The target is a BON domain-containing protein from Sphingomonadaceae.

Target sequence: MTPFRSDESIKKDIEAEIKYDPSIQHHESIAVTVKEGIATLAGTTNTFMDSYYAEKAAKRVGGVKAVANDIQVKVTVERLDTEIASDAVKSITREVPIVADKIKAVVKNGSVTLEGTVEWHYQKEWAERAVRSIPGVKSVSNRGGSAFLDSLAAELS

Starting minibinder: ESMFALFARLRDIAGRDLSKVDLEEISRLYRRIGRRIENVRDEEDRSLLEAMREDARRLRDLRRRVQ

This is the structural model for those sequences.
């Protein structure tokens, strides 16, 4: 049985999840609309972290089938891509030293792409975490793979 | 127990011959990670713990297949 939830009820729950999420520092410029269970987040944030956690907050609300994240990240201080890249390397090396030589950060226009293959999915997530809060970052994409369990599963096939 | 201790346990289990690892040992680790997730307040830490729980779940499933 699938209980019906109105789009307005879903919208109010998303707004509450965003408002009261301690990981979201400034929620005031985020707008939520819901139609047929598809949540759209729009507006602006000053950090990538607020956009990232607003999306996660929306995903955990019951009745949400999909989330479209249209939030624009308008950083308060523009930084050179070389400065962001330097901070990314330093942060990954400090926080996740075991994968520091396996992950590359490519930075373009404030967008960070992580590439490489690590052993575990949690290491991939940890590397993403290490760069999400770097000043000037507008987005993070992780193209990294986690190979150990996939390789073991293939051997057992 | 700290997140780092849980990470170390996961890596320790994976470094052994999987066919000789007690399935209950992996299942206990999975449940301990789940309890840590329930009590964590920081969404950055929760995301990391959730990724680790998925790794533990996959390891448990693979252990079941080697019997």
């Amino acid at each position: 049985m699938t209980p019906f939830r109105s789009d307005e009820s879903i919208k109010k729950d998303i707004e509450a999840e965003i408002k009261y999420d301690p990981s979201i520092q400034h929620h005031e410029s985020i707008a939520v609309t819901v139609k047929e269970g598809i949540a759209t987040l729009a507006g602006t944030t000053n950090t990538f972290m607020d956009s990232y956690y607003a999306e996660k907050a929306a995903k955990r609300v019951g009745g949400v089938k999909a989330v479209a994240n249209d939030i624009q990240v308008k950083v308060t201080v523009e930084r050179l891509d070389t400065e962001i890249a330097s901070d990314a390397v330093k942060s990954i090396t400090r926080e996740v030293p075991i994968v520091a030589d396996k992950i590359k950060a490519v930075v373009k226009n404030g967008s960070v792409t992580l590439e490489g293959t690590v052993e575990w999915h949690y290491q991939k997530e940890w590397a993403e975490r290490a760069v999400r809060s770097i000043p000037g970052v507008k987005s993070v994409s992780n193209r990294g793979g986690s190979a150990f369990l996939d390789s073991l599963a293939a051997e057992l096939s | 127990e700290s997140m780092f201790a849980l990470f170390a346990r996961l890596r320790d289990i994976a470094g052994r011959d999987l066919s000789k690892v007690d399935l209950e040992e992996i299942s206990r680790l999975y449940r301990r990670i789940g309890r840590r997730i329930e009590n964590v307040r920081d969404e950055e830490d929760r995301s990391l713990l959730e990724a680790m729980r998925e790794d533990a779940r996959r390891l448990r499933d693979l252990r079941r297949r080697v019997q």

All structures and binding changes described here were computed, not measured.

The first variant made the substitution R16K, at a binder loop position with no steady target contact. Next to the starting design, it was predicted to bind better. K16 made no steady contact either, and although the binder's S47 gained a hydrogen bond to target E125, the contacts offered no direct explanation. This variant became the template, the design on which further substitutions were made.

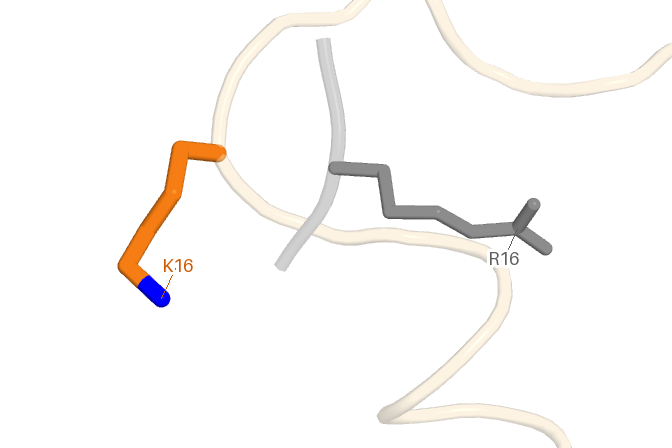
R16K, with the old side chain gray and the new one orange; target residues, blue in close-ups, are too distant to appear here. Dashes in these pictures mark polar contacts in a single prediction; the text follows the consensus of the predictions, so the two can differ.

Next came F4I, E44M and R65Q. Binder F4 had rested on target W126, and R65 on target L156. E44 had touched the target's M49, hydrogen-bonded to its Y53 and R129, and formed salt bridges with its R129 and R132. With these substitutions, the modelled binder held the target far less firmly. It could not be placed reliably, and lost hydrogen bonds or lost aromatic packing might each have contributed.

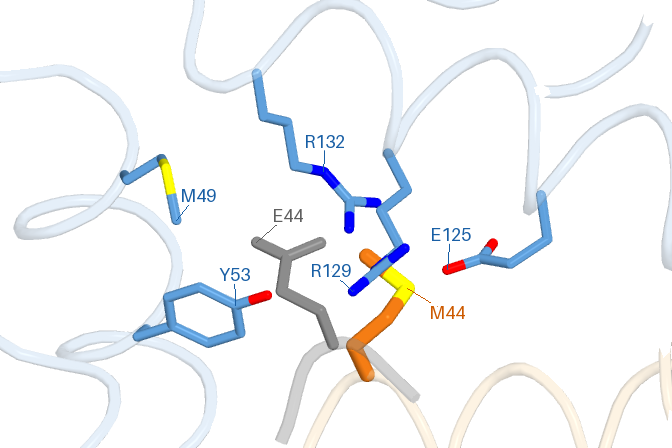
E44M among target M49, Y53, R129 and R132.

F7K, M52V and L59F changed three hydrophobic residues: F7 had touched target Y122 and W126, M52 target Y122, and L59 target L149. Versus the template, this variant was predicted to be much the weaker binder. No dependable complex emerged. A charge among aromatic rings seemed a likely cost, though the other two changes also altered the surface's shape.

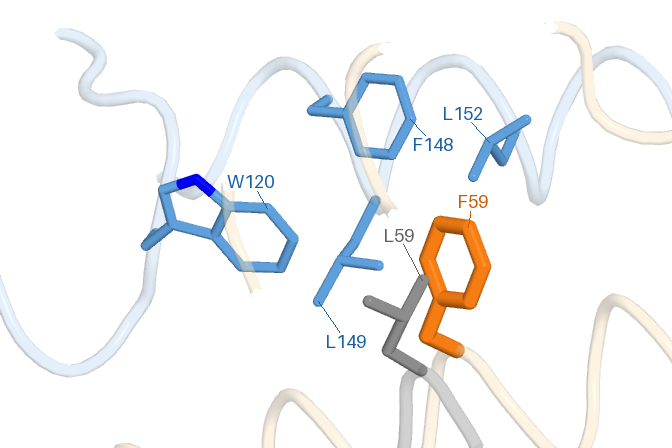
L59F beside target W120, F148, L149 and L152.

D55E was tried alone. The aspartate, on binder helix 3, had lain against target W120, H121 and L149 while hydrogen-bonding to the backbone of H121 and Y122. The computed effect was a far looser hold, with no clear binding position. Since the charge was unchanged, this template probably had trouble accommodating the extra methylene.

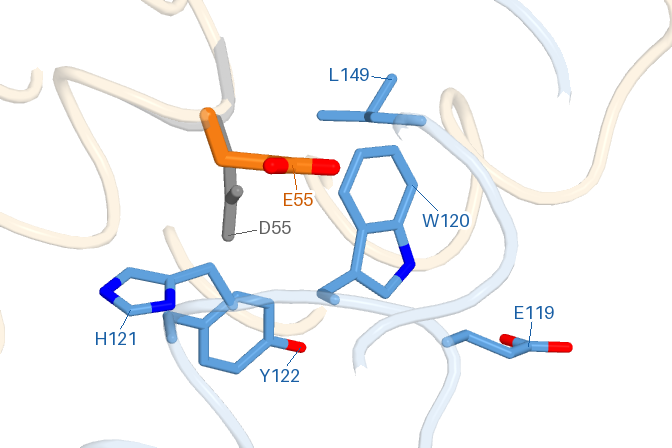
D55E overlaid on the template complex, near target W120, H121 and Y122.

L59M replaced a helix 3 leucine that had contacted target L149. The predicted verdict was strongly unfavorable. M59 met target W120 instead, while binder F4, L10 and L48 lost their contacts with target W126, W120 and Y122, respectively. The branched leucine may have helped seat both contacting helices in a way that flexible methionine could not.

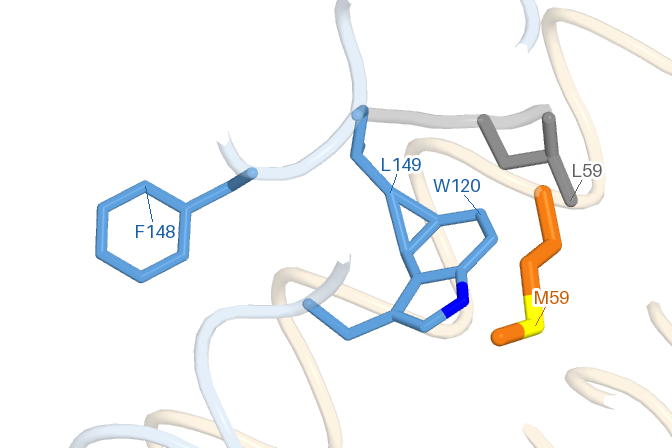
L59M with target W120, F148 and L149.

Another variant combined L48R, L62Y and R65G. L48 had nestled among target Y122, E125, W126 and R129, L62 among target L149, L152, A153 and L156, and R65 against target L156. Compared with the template, it bound far worse in the prediction. Its placement was uncertain. Arginine in a largely aromatic site beside target R129 was a plausible cause, but was not tested separately.

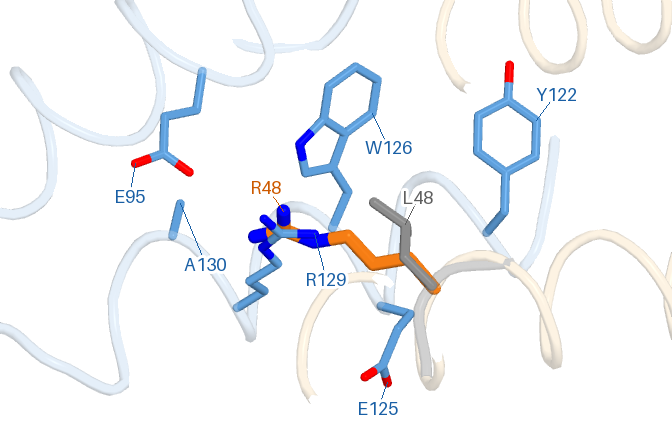
L48R overlaid on the template complex, near target Y122, E125, W126 and R129.

D55L put a hydrophobic side chain where aspartate had bonded to the backbone of target H121 and Y122. With leucine there, the binder was expected to grip much less firmly. No trustworthy arrangement was found, presumably because leucine, though similar in shape, cannot accept hydrogen bonds.

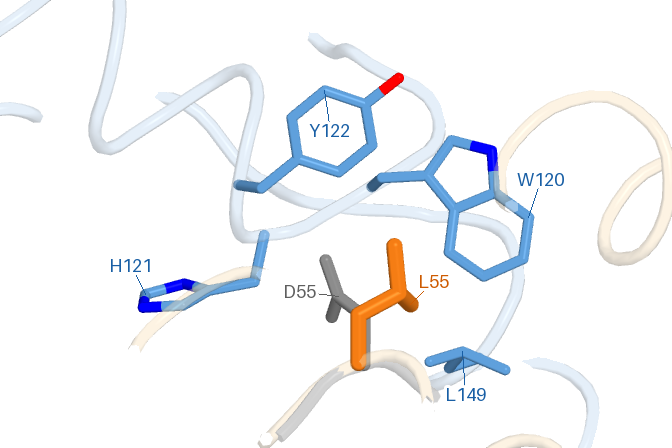
D55L overlaid on the template complex, near target W120, H121, Y122 and L149.

A51Y, D55S and L62W followed, all on helix 3. A51 had sat against target Y122 and E125, D55 at the neighboring target backbone, and L62 on the target helix spanning L149 to L156. Against the template, this was computed to be a far weaker binder. The model did not settle on a complex. The large rings might have crowded the interface, and serine might have fallen short of the backbone.

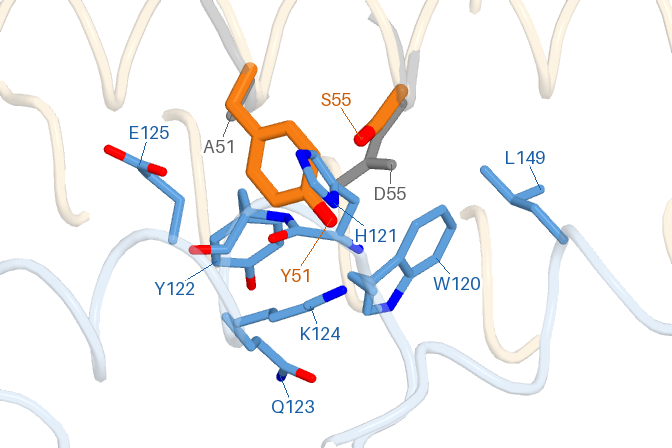
D55S and A51Y overlaid on the template complex, near target H121, Y122 and E125.

E44R, A51S and D55E altered the binder's contacts with target Y53, R129 and R132, with target Y122 and E125, and with the target backbone, respectively. The predicted hold became much looser, again without a reliable structure. D55E had been enough to do that alone, so the cost of pointing an arginine toward the target's arginines remained unknown.

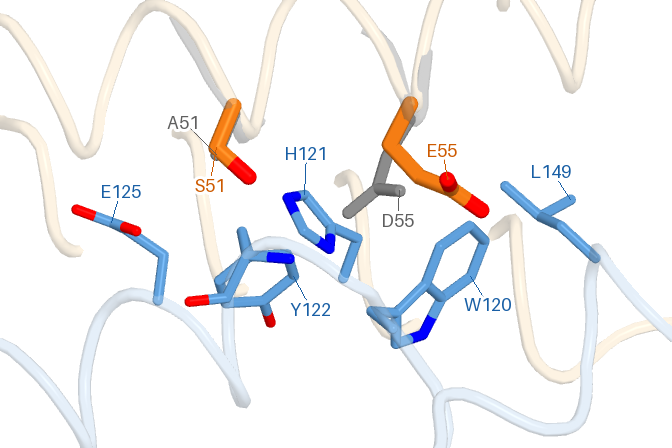
D55E and A51S overlaid on the template complex, near target W120, H121, Y122 and E125.

Then came F7Y, R11L and Y30F. On helix 1, F7 had touched target Y122 and W126, and R11 target I98; Y30, on helix 2, had no lasting target contact. The computed verdict went heavily against this variant. Y7 kept only target Y122, and L11 moved onto target W120 and Y122. Binder L10 lost both of those rings and A14 lost target W120, suggesting that the new leucine displaced existing packing.

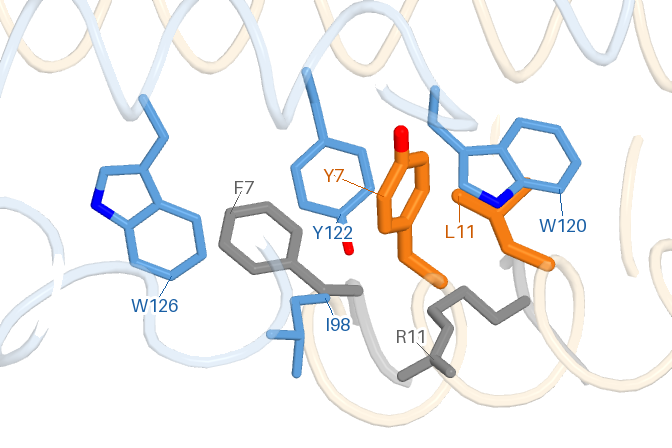
R11L and F7Y with target I98, W120, Y122 and W126.

R11L was also combined with S47P and L62A. R11 had touched target I98, S47 had hydrogen-bonded to target E125, and L62 had covered target L149, L152, A153 and L156. Next to the template, predicted binding was worse. L11 again took target W120 and Y122 as binder L10 lost them, P47 touched target E125 without the hydrogen bond, and A62 only grazed target L152. Binder F7 also lost target W126. New packing of D55 on target Y122 and L59 on target W120 apparently did not compensate.

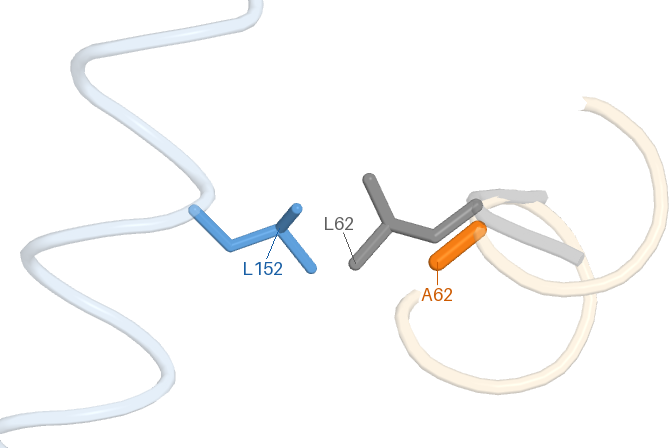
L62A beside target L152.

F4L, L18I and R65W changed residues that had, in turn, leaned on target W126, brushed target L152 and L156, and rested on target L156. With them, the modelled binder held on far less firmly. L4 only skimmed target W126 and I18 target L152, while W65 stayed on target L156. Losing ring-to-ring packing at position 4 was one possible reason, though these modest contact changes did not fully explain the drop.

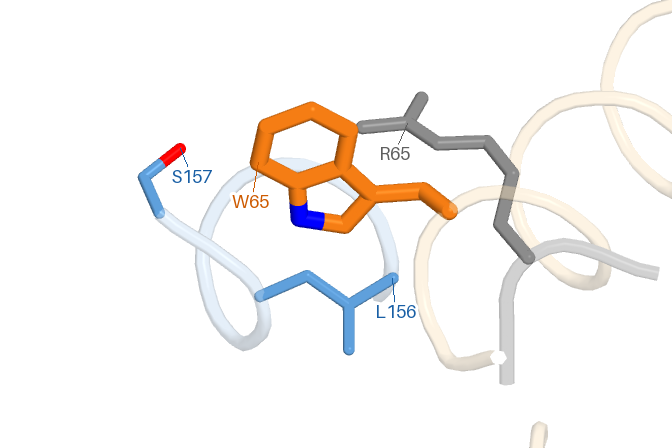
R65W beside target L156 and S157.

M52D, on its own, replaced the methionine lying against target Y122. Versus the template, the variant was expected to be the weaker binder by a wide margin. It had no well-defined position on the target. A short carboxylate probably could not cover the tyrosine ring and would have been costly to bury.

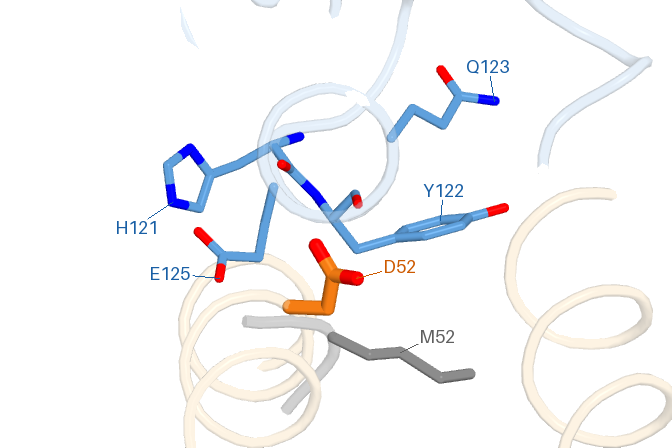
M52D overlaid on the template complex, near target H121, Y122, Q123 and E125.

R11P, I13K and E44D came together. R11 had touched target I98, I13 had no steady partner, and E44 had engaged target M49, Y53, R129 and R132. The predicted effect was a tighter hold, and this variant became the template. P11 fitted against target E119, W120 and F148. D44 kept the hydrogen bonds to target Y53 and R129 but gave up the salt bridges. Binder F7 traded target W126 for packing and a backbone hydrogen bond with target W120, and F4 gained target Y122, while L10 lost target Y122 and A14 lost target W120. Proline may have reseated helix 1, but no substitution could be credited individually.

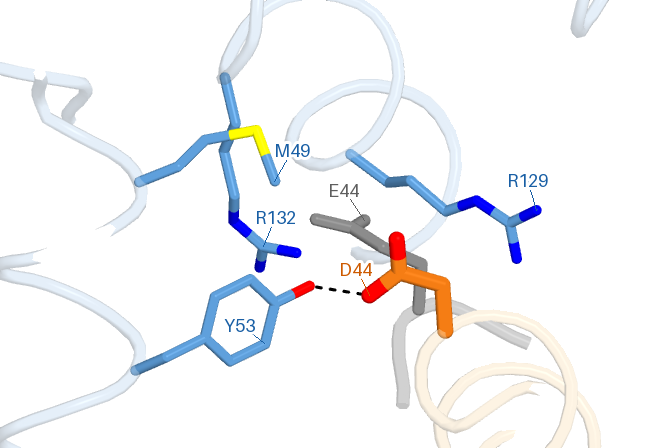
E44D among target M49, Y53, R129 and R132.

D12E, L18P and D55E were made on that template. D12 had sat near the like charge of target E119, L18 on target L152 and L156, and D55 at the backbone of target H121 and Y122. The modelled verdict was unfavorable. E12 had no steady contact, P18 touched target F148 and L152, and E55 kept the backbone hydrogen bonds, so glutamate could fit in this setting. Binder K16 gained a salt bridge to target E119, and A8 and V21 gained packing. However, F4 lost target Y122, A14 lost target F148, and R58 lost its salt bridge to target D150, which may have outweighed those gains.

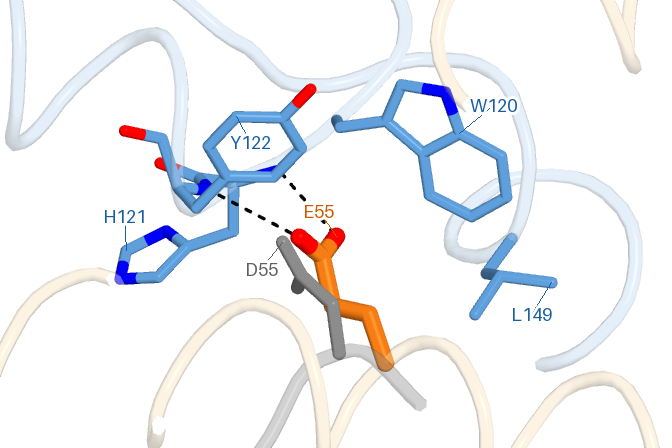
D55E with target W120, H121, Y122 and L149.

L10W, M52H and L62Q replaced residues that had contacted target W120, Y122 and A153, respectively. Relative to the template, this variant was predicted to bind far worse. No convincing complex resulted. Extra bulk at position 10, or polar groups at the other two hydrophobic sites, could have been responsible.

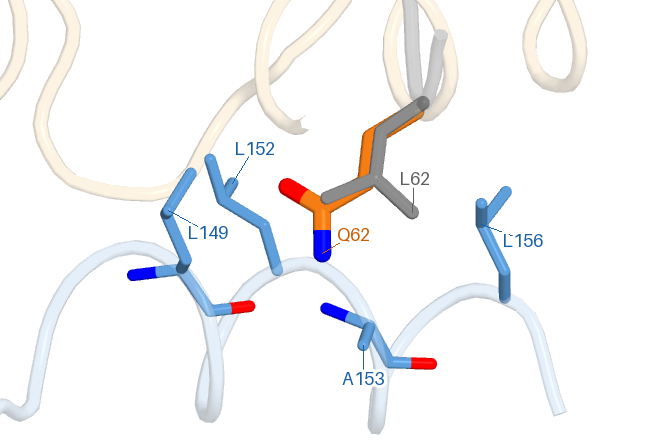
L62Q overlaid on the template complex, near target L149, L152, A153 and L156.

The best design overall carried R11P, I13K, R16K and E44D. Its interface was modelled with confidence, and it was predicted to bind far better than the starting design.

Final sequence: ESMFALFARLPDKAGKDLSKVDLEEISRLYRRIGRRIENVRDEDDRSLLEAMREDARRLRDLRRRVQ

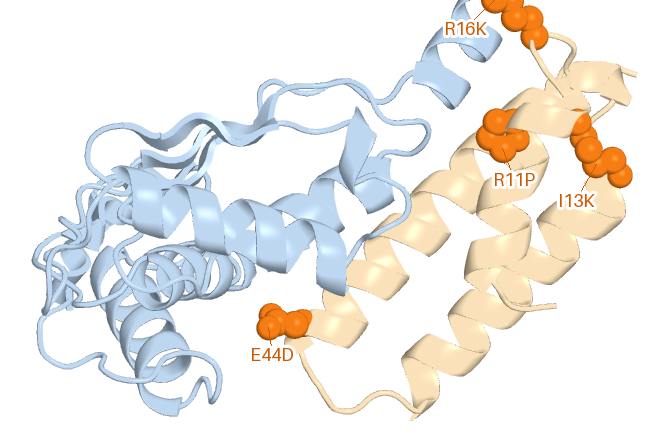
The final complex, with the target pale blue, the binder pale orange and the side chains that differ from the start as orange spheres.

The predictions favored a binder that covered the target's W120, Y122 and W126 with hydrophobic side chains: phenylalanine at 4 and 7, leucine at 10 and 48, a small alanine at 51 and methionine at 52. Single substitutions gave the clearest support for M52, for L59 against target L149, and for a short carboxylate at 55 bonding to the backbone of target H121 and Y122.

Combined substitutions more tentatively favored proline at 11, leucine at 62, and an acidic hydrogen-bond acceptor at 44 facing target Y53. The predictions argued against putting charges in the hydrophobic patch, enlarging its closely fitted side chains, or assuming that conservative swaps such as D55E and L59M would be harmless.